Biochemist: This site on an HNH endonuclease signature motif containing protein from Weeksellaceae mixes greasy side chains with arginines and lysines, on loops and short strands. A helical minibinder has to cover the former while accommodating the charges of the latter.

The target: MKTKYIKVSVSEKLISAVSKIFNNRPLLISGDCIEWTLFKDKCGYGMMRSNGKVWRAHIFIYTKFYKKELNGLFVLHKCDNPKCVNPEHLFLGTQKDNNIDKMMKGRSKTGKTSKYRFVCYRKDTGKWRVVRTENGINKNYGQFETELEAWDYVQKNILTKQKQNHESGRE

The starting binder: SELEEYLEMLDYVGEMNGFSEEERRLTREYFREFARGSGSLRKALIKFLDENFGIRPKDVEELRRELEEWRRQQ

Structure prediction before any mutation:
């Protein structure tokens, strides 16, 4: 066992670097977290505009601090604090990693158990369902062993036309 | 003063967005620095609201009216 008092908050060097990237926007230190203090979306993620582009703050700081492209990956929080913009608390993950982490930490407010549209978790079975409300009735499209299997079903069978609109190549 | 009016407007916006007292204080301090050296405090406020709160320039007059009504009802 080392020492009792090695619990150190965020270094001043790191705070200064993050502050410069955010053009001195105000931030708060909460334990090891660097917290966004301006506008936040419904999920608690910081929102900002830079050079005419709207960003989620944690994505902005990850991209600029590490000088990396995301290549379709998600920026996730090790600290589970959506306001946190400490780049050392951020990592790249798959959509599966994000959804499982969110589920395990109970962040659903209105009975939602998944970030993915039409996907929900059933505690009694331990499985994931695809459910859509149609004409005021919940229609069950199936059950799946994992959240991503359920989401894959949604993409292929429910959102096919929306998926076409996301593909490049049209002018 | 014009500055004090705008700082009250920012406090109102923060309260509507659920800001803590500390977050409102930091917002006021940041606006003072943001507007320093600006030739127009009004232009600085409009840009500040757009960049940090997503409030469009055309909605600023409505925001001013809301603040005035809020003051009357206290």
């Amino acid at each position: 066992m080392k020492t009792k008092y090695i619990k150190v908050s965020v270094s001043e060097k790191l705070i200064s670097a993050v502050s410069k990237i955010f053009n001195n926007r105000p931030l708060l230190i909460s334990g090891d977290c660097i917290e966004w203090t301006l506008f936040k979306d419904k999920c608690g993620y910081g929102m900002m505009r830079s050079n005419g582009k709207v960003w989620r703050a944690h994505i902005f700081i990850y991209t600029k601090f590490y000088k990396k492209e995301l290549n379709g990956l998600f920026v996730l929080h090790k600290c589970d604090n959506p306001k946190c913009v400490n780049p050392e608390h951020l990592f790249l993950g798959t959509q599966k990693d994000n959804n499982i982490d969110k589920m395990m930490k109970g962040r659903s407010k209105t009975g939602k158990t998944s970030k993915y549209r039409f996907v929900c978790y059933r505690k009694d079975t331990g499985k994931w369902r695809v459910v859509r409300t149609e004409n005021g009735i919940n229609k069950n499209y199936g059950q799946f062993e994992t959240e991503l299997e359920a989401w894959d079903y949604v993409q292929k069978n429910i959102l096919t036309k929306q998926k076409q609109n996301h593909e490049s190549g049209r002018e | 003063s014009e500055l004090e009016e705008y700082l009250e407007m920012l406090d109102y916006v923060g309260e509507m967005n659920g800001f803590s007292e500390e977050e409102r204080r930091l917002t006021r301090e940041y606006f003072r620095e943001f507007a320093r050296g600006s030739g127009s405090l009004r232009k600085a406020l409009i840009k500040f609201l757009d960049e940090n709160f997503g409030i469009r320039p055309k909605d600023v007059e409505e925001l001013r009216r809301e603040l005035e009504e809020w003051r009357r009802q206290q």

Structural biologist: However plausible they sound, the structures and binding effects here are all computed, not measured.

Biochemist: Does D50E bind more tightly or more loosely than the starting design?

Structural biologist: More loosely, by prediction. Asp50, in the binder's third helix, forms a salt bridge with target Arg49. Glutamate keeps the charge, yet the mutant cannot be placed reliably, so the shorter reach may matter.

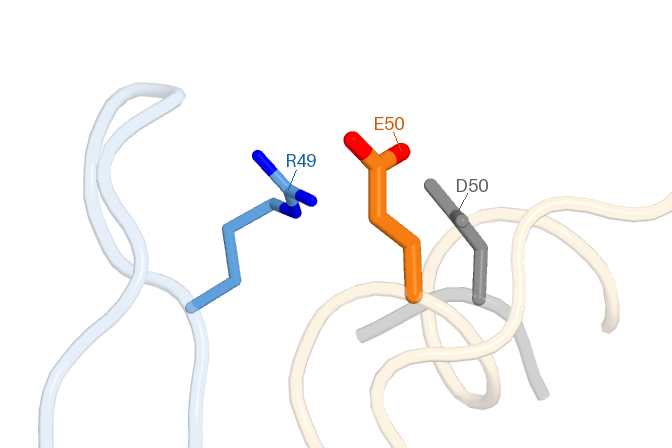
D50E near target Arg49, with the old side chain gray, the new one orange and target residues blue. Each close-up shows one of several predicted models, with close polar atoms joined by dashes; the text goes by what most predictions agree on, which may be fewer bonds.

Biochemist: Is G54F expected to keep, gain or lose binding?

Structural biologist: To gain a great deal. Gly54, in a binder loop, has no steady contact, whereas phenylalanine nestles against target Phe39, Met47, Met48, Arg49 and Val54. The pose shifts too, but covering this largely hydrophobic patch is the likely benefit. This mutant becomes the incumbent, our best so far.

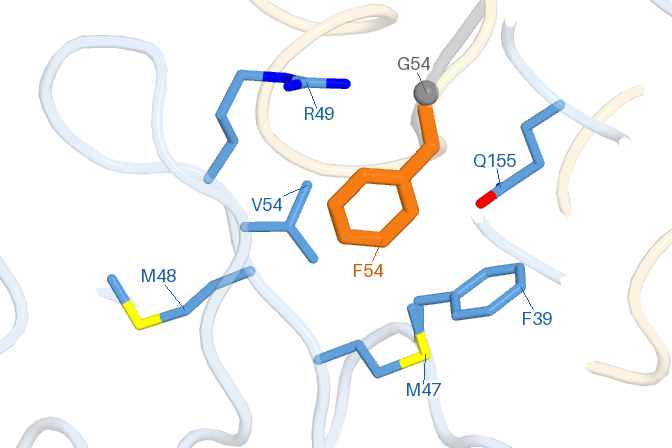
G54F among target Phe39, Met47, Met48, Arg49 and Val54, with the old binder laid onto the new pose.

Biochemist: Claim: F54Y and the incumbent bind about equally. True or false?

Structural biologist: False; it is predicted to bind far worse. Tyrosine touches the same five residues and adds a hydrogen bond to the target's Met48 backbone, while binder Tyr30 and Asp50 each lose one. The contacts hardly explain such a drop; perhaps burying the hydroxyl is costly.

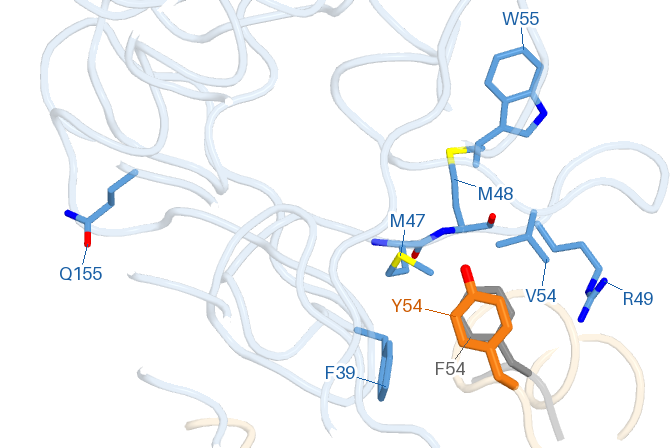
F54Y with target Phe39, Met47, Met48, Arg49 and Val54.

Biochemist: Does F54Q make a weaker binder?

Structural biologist: Yes, far weaker in the predictions, with no dependable pose. A flexible, polar amide is presumably a poor substitute for the ring on that greasy patch.

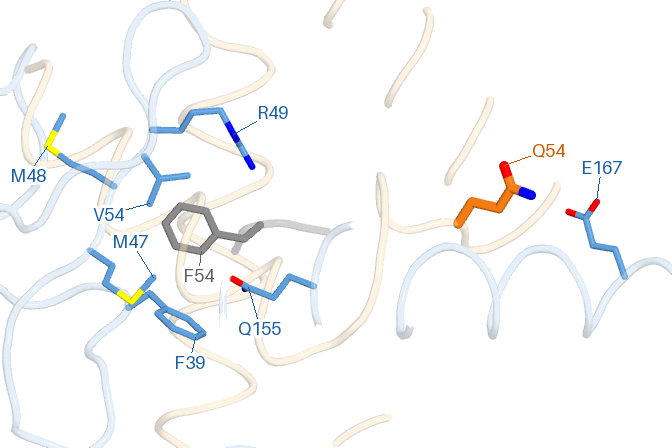
F54Q laid onto the earlier pose, near target Phe39, Met47, Met48, Arg49 and Val54.

Biochemist: Is Y30H tighter or looser?

Structural biologist: Much looser, as modelled. Tyr30, in the binder's second helix, lies against target Asn24, Arg25, Pro26 and Leu38 and hydrogen-bonds to the Asn23 backbone. Histidine bonds to the Asn24 backbone instead and lies against only Arg25 and Pro26. The smaller, more polar ring probably covers too little.

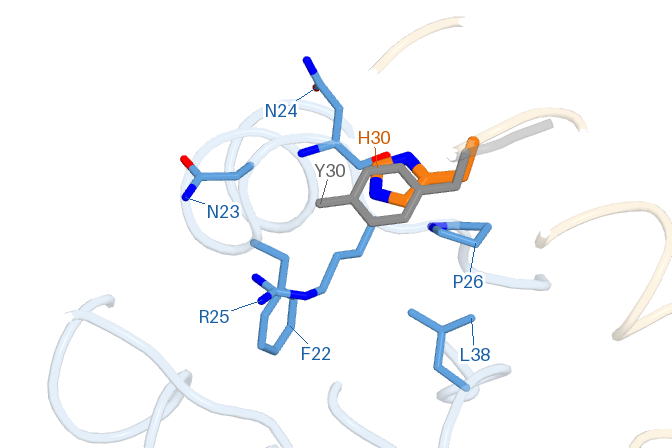
Y30H beside target Asn23, Asn24, Arg25, Pro26 and Leu38.

Biochemist: Should E62S keep, gain or lose binding?

Structural biologist: It is expected to keep it. Neither side chain makes steady target contact from this spot in the binder's fourth helix. The incumbent stays.

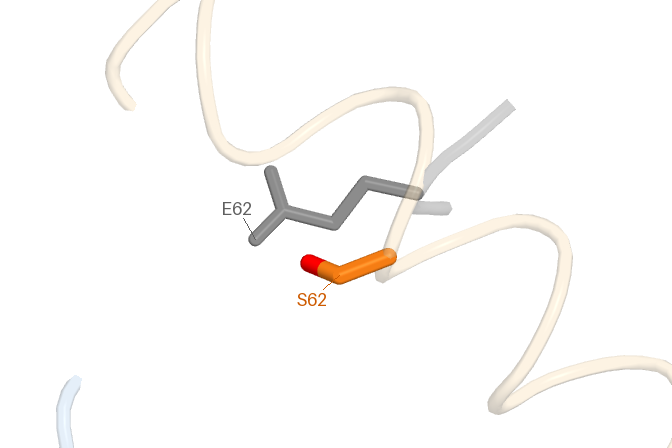
E62S, with no target residue close enough to draw.

Biochemist: True or false: E66Q binds about as well as the incumbent.

Structural biologist: True, by prediction. This fourth-helix position also lacks steady contact, charged or neutral. Binder Tyr30 loses its hydrogen bond to target Asn23, suggesting that bond is dispensable. Glu66 stays.

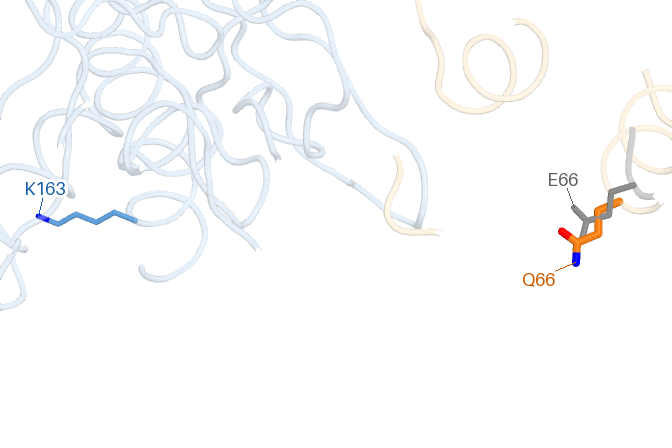
E66Q with target Lys163.

Biochemist: Does N52L weaken binding?

Structural biologist: Yes, the predicted loss is large. Asn52, in the binder's third helix, hydrogen-bonds to target Arg25. Leucine offers that charged group no partner, which may be why no convincing pose emerges.

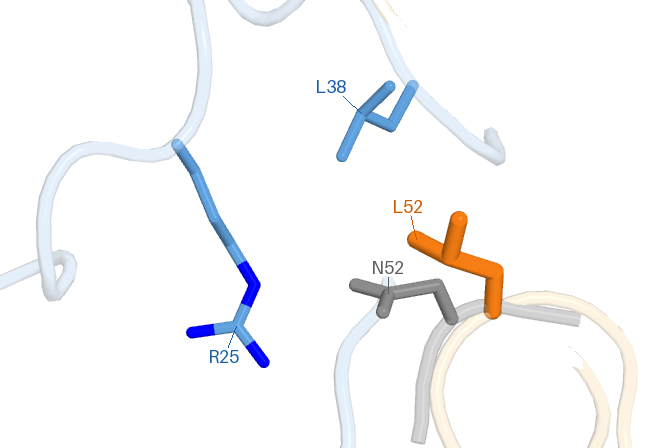
N52L laid onto the earlier pose, near target Arg25 and Leu38.

Biochemist: And N52E, tighter or looser?

Structural biologist: Tighter, as computed. The hydrogen bond to target Arg25 becomes a salt bridge. Binder Tyr30, Glu33 and Asp50 each lose a hydrogen bond, but pairing the charges apparently outweighs that. Glu52 joins Phe54 in the incumbent.

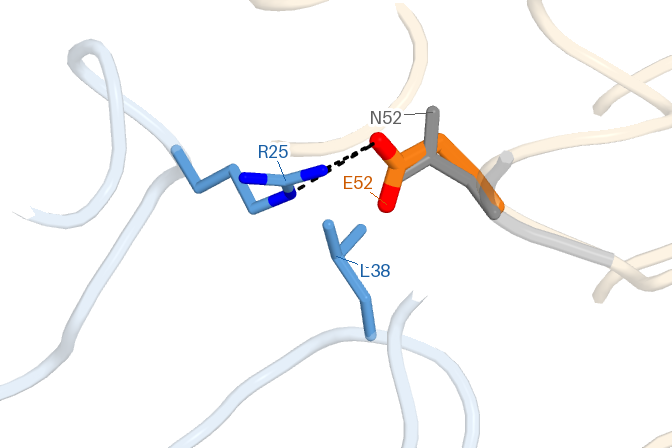
N52E near target Arg25 and Leu38.

Biochemist: What is expected of T27V: binding kept, gained or lost?

Structural biologist: Some is likely lost. Thr27, in the binder's second helix, rests against target Leu38, which valine only grazes. The two are similar in size, so being greasier seems no substitute for fitting closely.

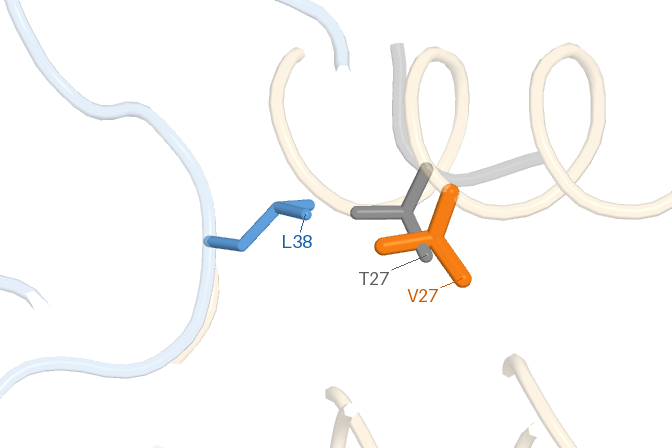
T27V beside target Leu38.

Biochemist: Claim: F19Y binds about the same as the incumbent.

Structural biologist: False; it is predicted to bind better. Phe19, in a binder loop, contacts target Leu38 and Phe39. Tyrosine lies against Phe39 and Lys40 and hydrogen-bonds to the Lys40 backbone, plausibly anchoring the loop. Binder Glu23 gains a salt bridge with target Lys83, and binder Phe53 settles against Leu38 and Phe39, though Asn17 and Tyr30 of the binder lose some contact. Tyr19 is carried forward.

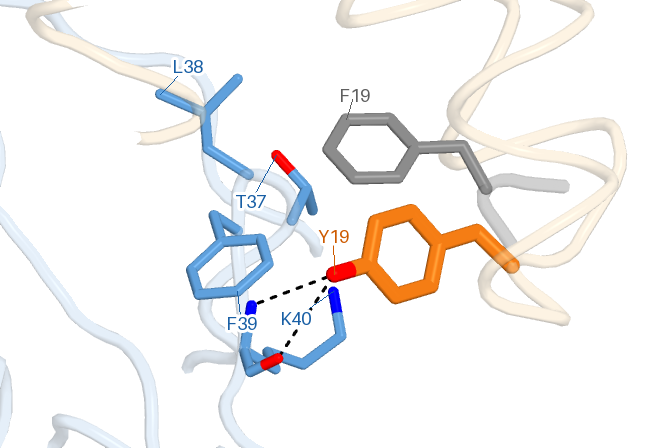
F19Y with target Thr37, Leu38, Phe39 and Lys40.

Biochemist: Is F53L a weaker binder?

Structural biologist: Yes, weaker by prediction. From the binder's third helix, Phe53 covers target Leu38 and Phe39; leucine scarcely reaches them. Binder Tyr19 also loses touch with Phe39, so these rings may support each other.

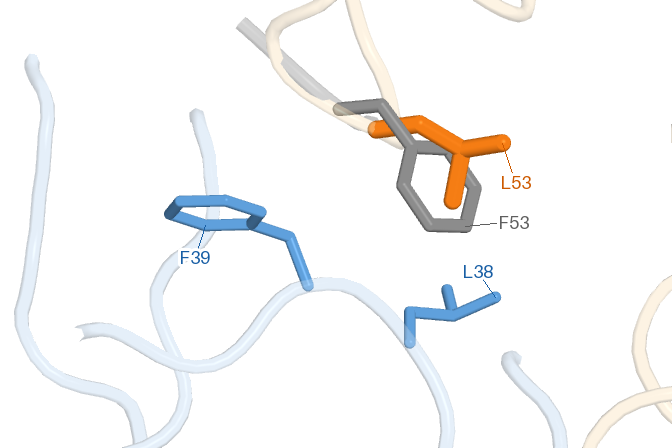
F53L near target Leu38 and Phe39.

Biochemist: Does L26W bind more tightly or more loosely?

Structural biologist: Far more loosely, as modelled. Leu26, in the binder's second helix, fits against target Pro26, Leu28 and Thr37. With tryptophan the pose becomes uncertain, probably because the indole is too bulky.

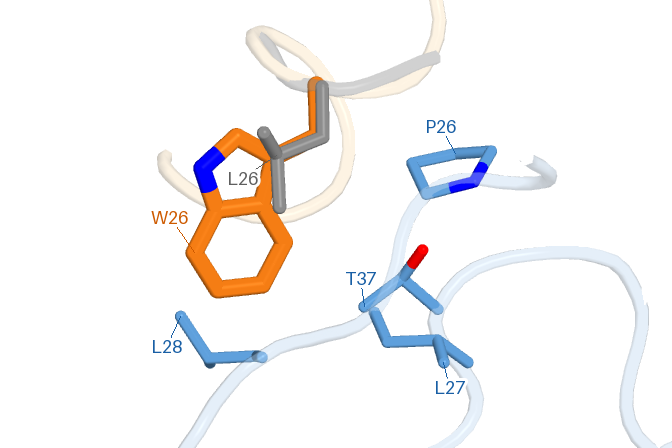
L26W laid onto the earlier pose, near target Pro26, Leu27, Leu28 and Thr37.

Biochemist: Would F54L keep, gain or lose binding?

Structural biologist: It is likely to lose some. Leucine retains target Phe39, Met47, Arg49 and Val54 but misses Met48. Despite a new backbone hydrogen bond between binder Glu51 and target Arg49, it seems to fill the patch less well than phenylalanine.

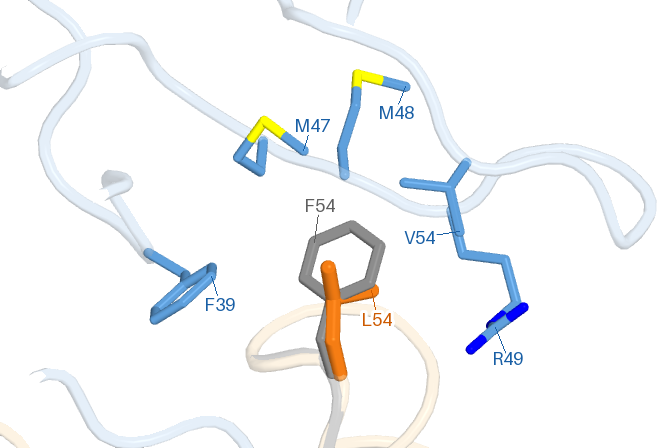
F54L among target Phe39, Met47, Met48, Arg49 and Val54, with the old binder laid onto the new pose.

Biochemist: True or false: F54W and the incumbent bind about equally.

Structural biologist: False; the prediction is far worse. Tryptophan reaches the same five target residues as phenylalanine, but the pose shifts and binder Tyr19 trades target Phe39 for Leu38. I infer that the larger ring fits only by displacing the binder.

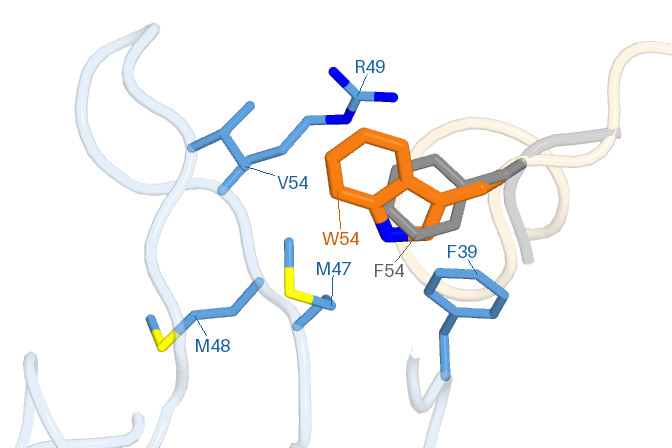
F54W among target Phe39, Met47, Met48, Arg49 and Val54, with the old binder laid onto the new pose.

Biochemist: Does L26V weaken binding?

Structural biologist: No, predicted binding is about unchanged. Valine keeps target Pro26 and Thr37 and gives up Leu28, so this position appears to tolerate a smaller side chain better than a larger one. Leu26 stays.

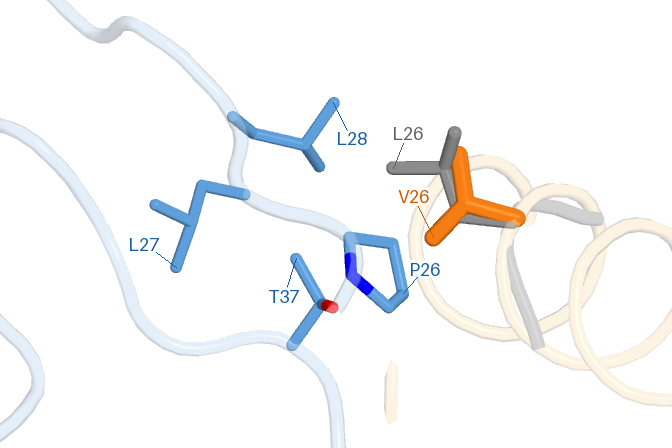
L26V near target Pro26, Leu27, Leu28 and Thr37.

Biochemist: Which design is best overall?

Structural biologist: F19Y/N52E/G54F, predicted to bind far better than the start, with a confidently modelled interface.

Its sequence: SELEEYLEMLDYVGEMNGYSEEERRLTREYFREFARGSGSLRKALIKFLDEEFFIRPKDVEELRRELEEWRRQQ

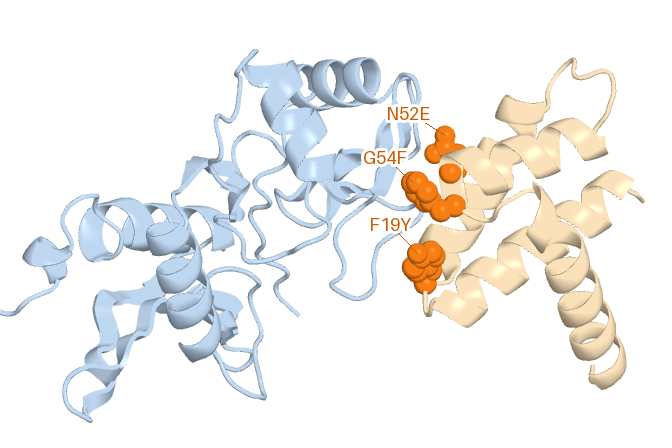
The final complex, target pale blue and binder pale orange, with side chains that differ from the start as orange spheres.

Biochemist: What does this target want from a binder?

Structural biologist: The predictions favor phenylalanine at binder position 54, on the patch around target Phe39 and Met47; smaller, larger and more polar replacements all fare worse. They favor aromatic cover from binder Phe53 over target Leu38 and Phe39, from binder Tyr30 over target Arg25, Pro26 and Leu38, and from binder Tyr19, which also bonds to the target's Lys40 backbone.

Around those rings, they favor acids facing the target's bases: Glu52 for Arg25, Asp50 for Arg49 and, though never varied, Glu23 for Lys40 and Lys83. Binder position 27 prefers threonine to valine, and 26 takes leucine or valine, while the changes at 62 and 66 matter little. They argue against tryptophan at 26, leucine at 52, shrinking the rings at 30 and 53, and lengthening the acid at 50.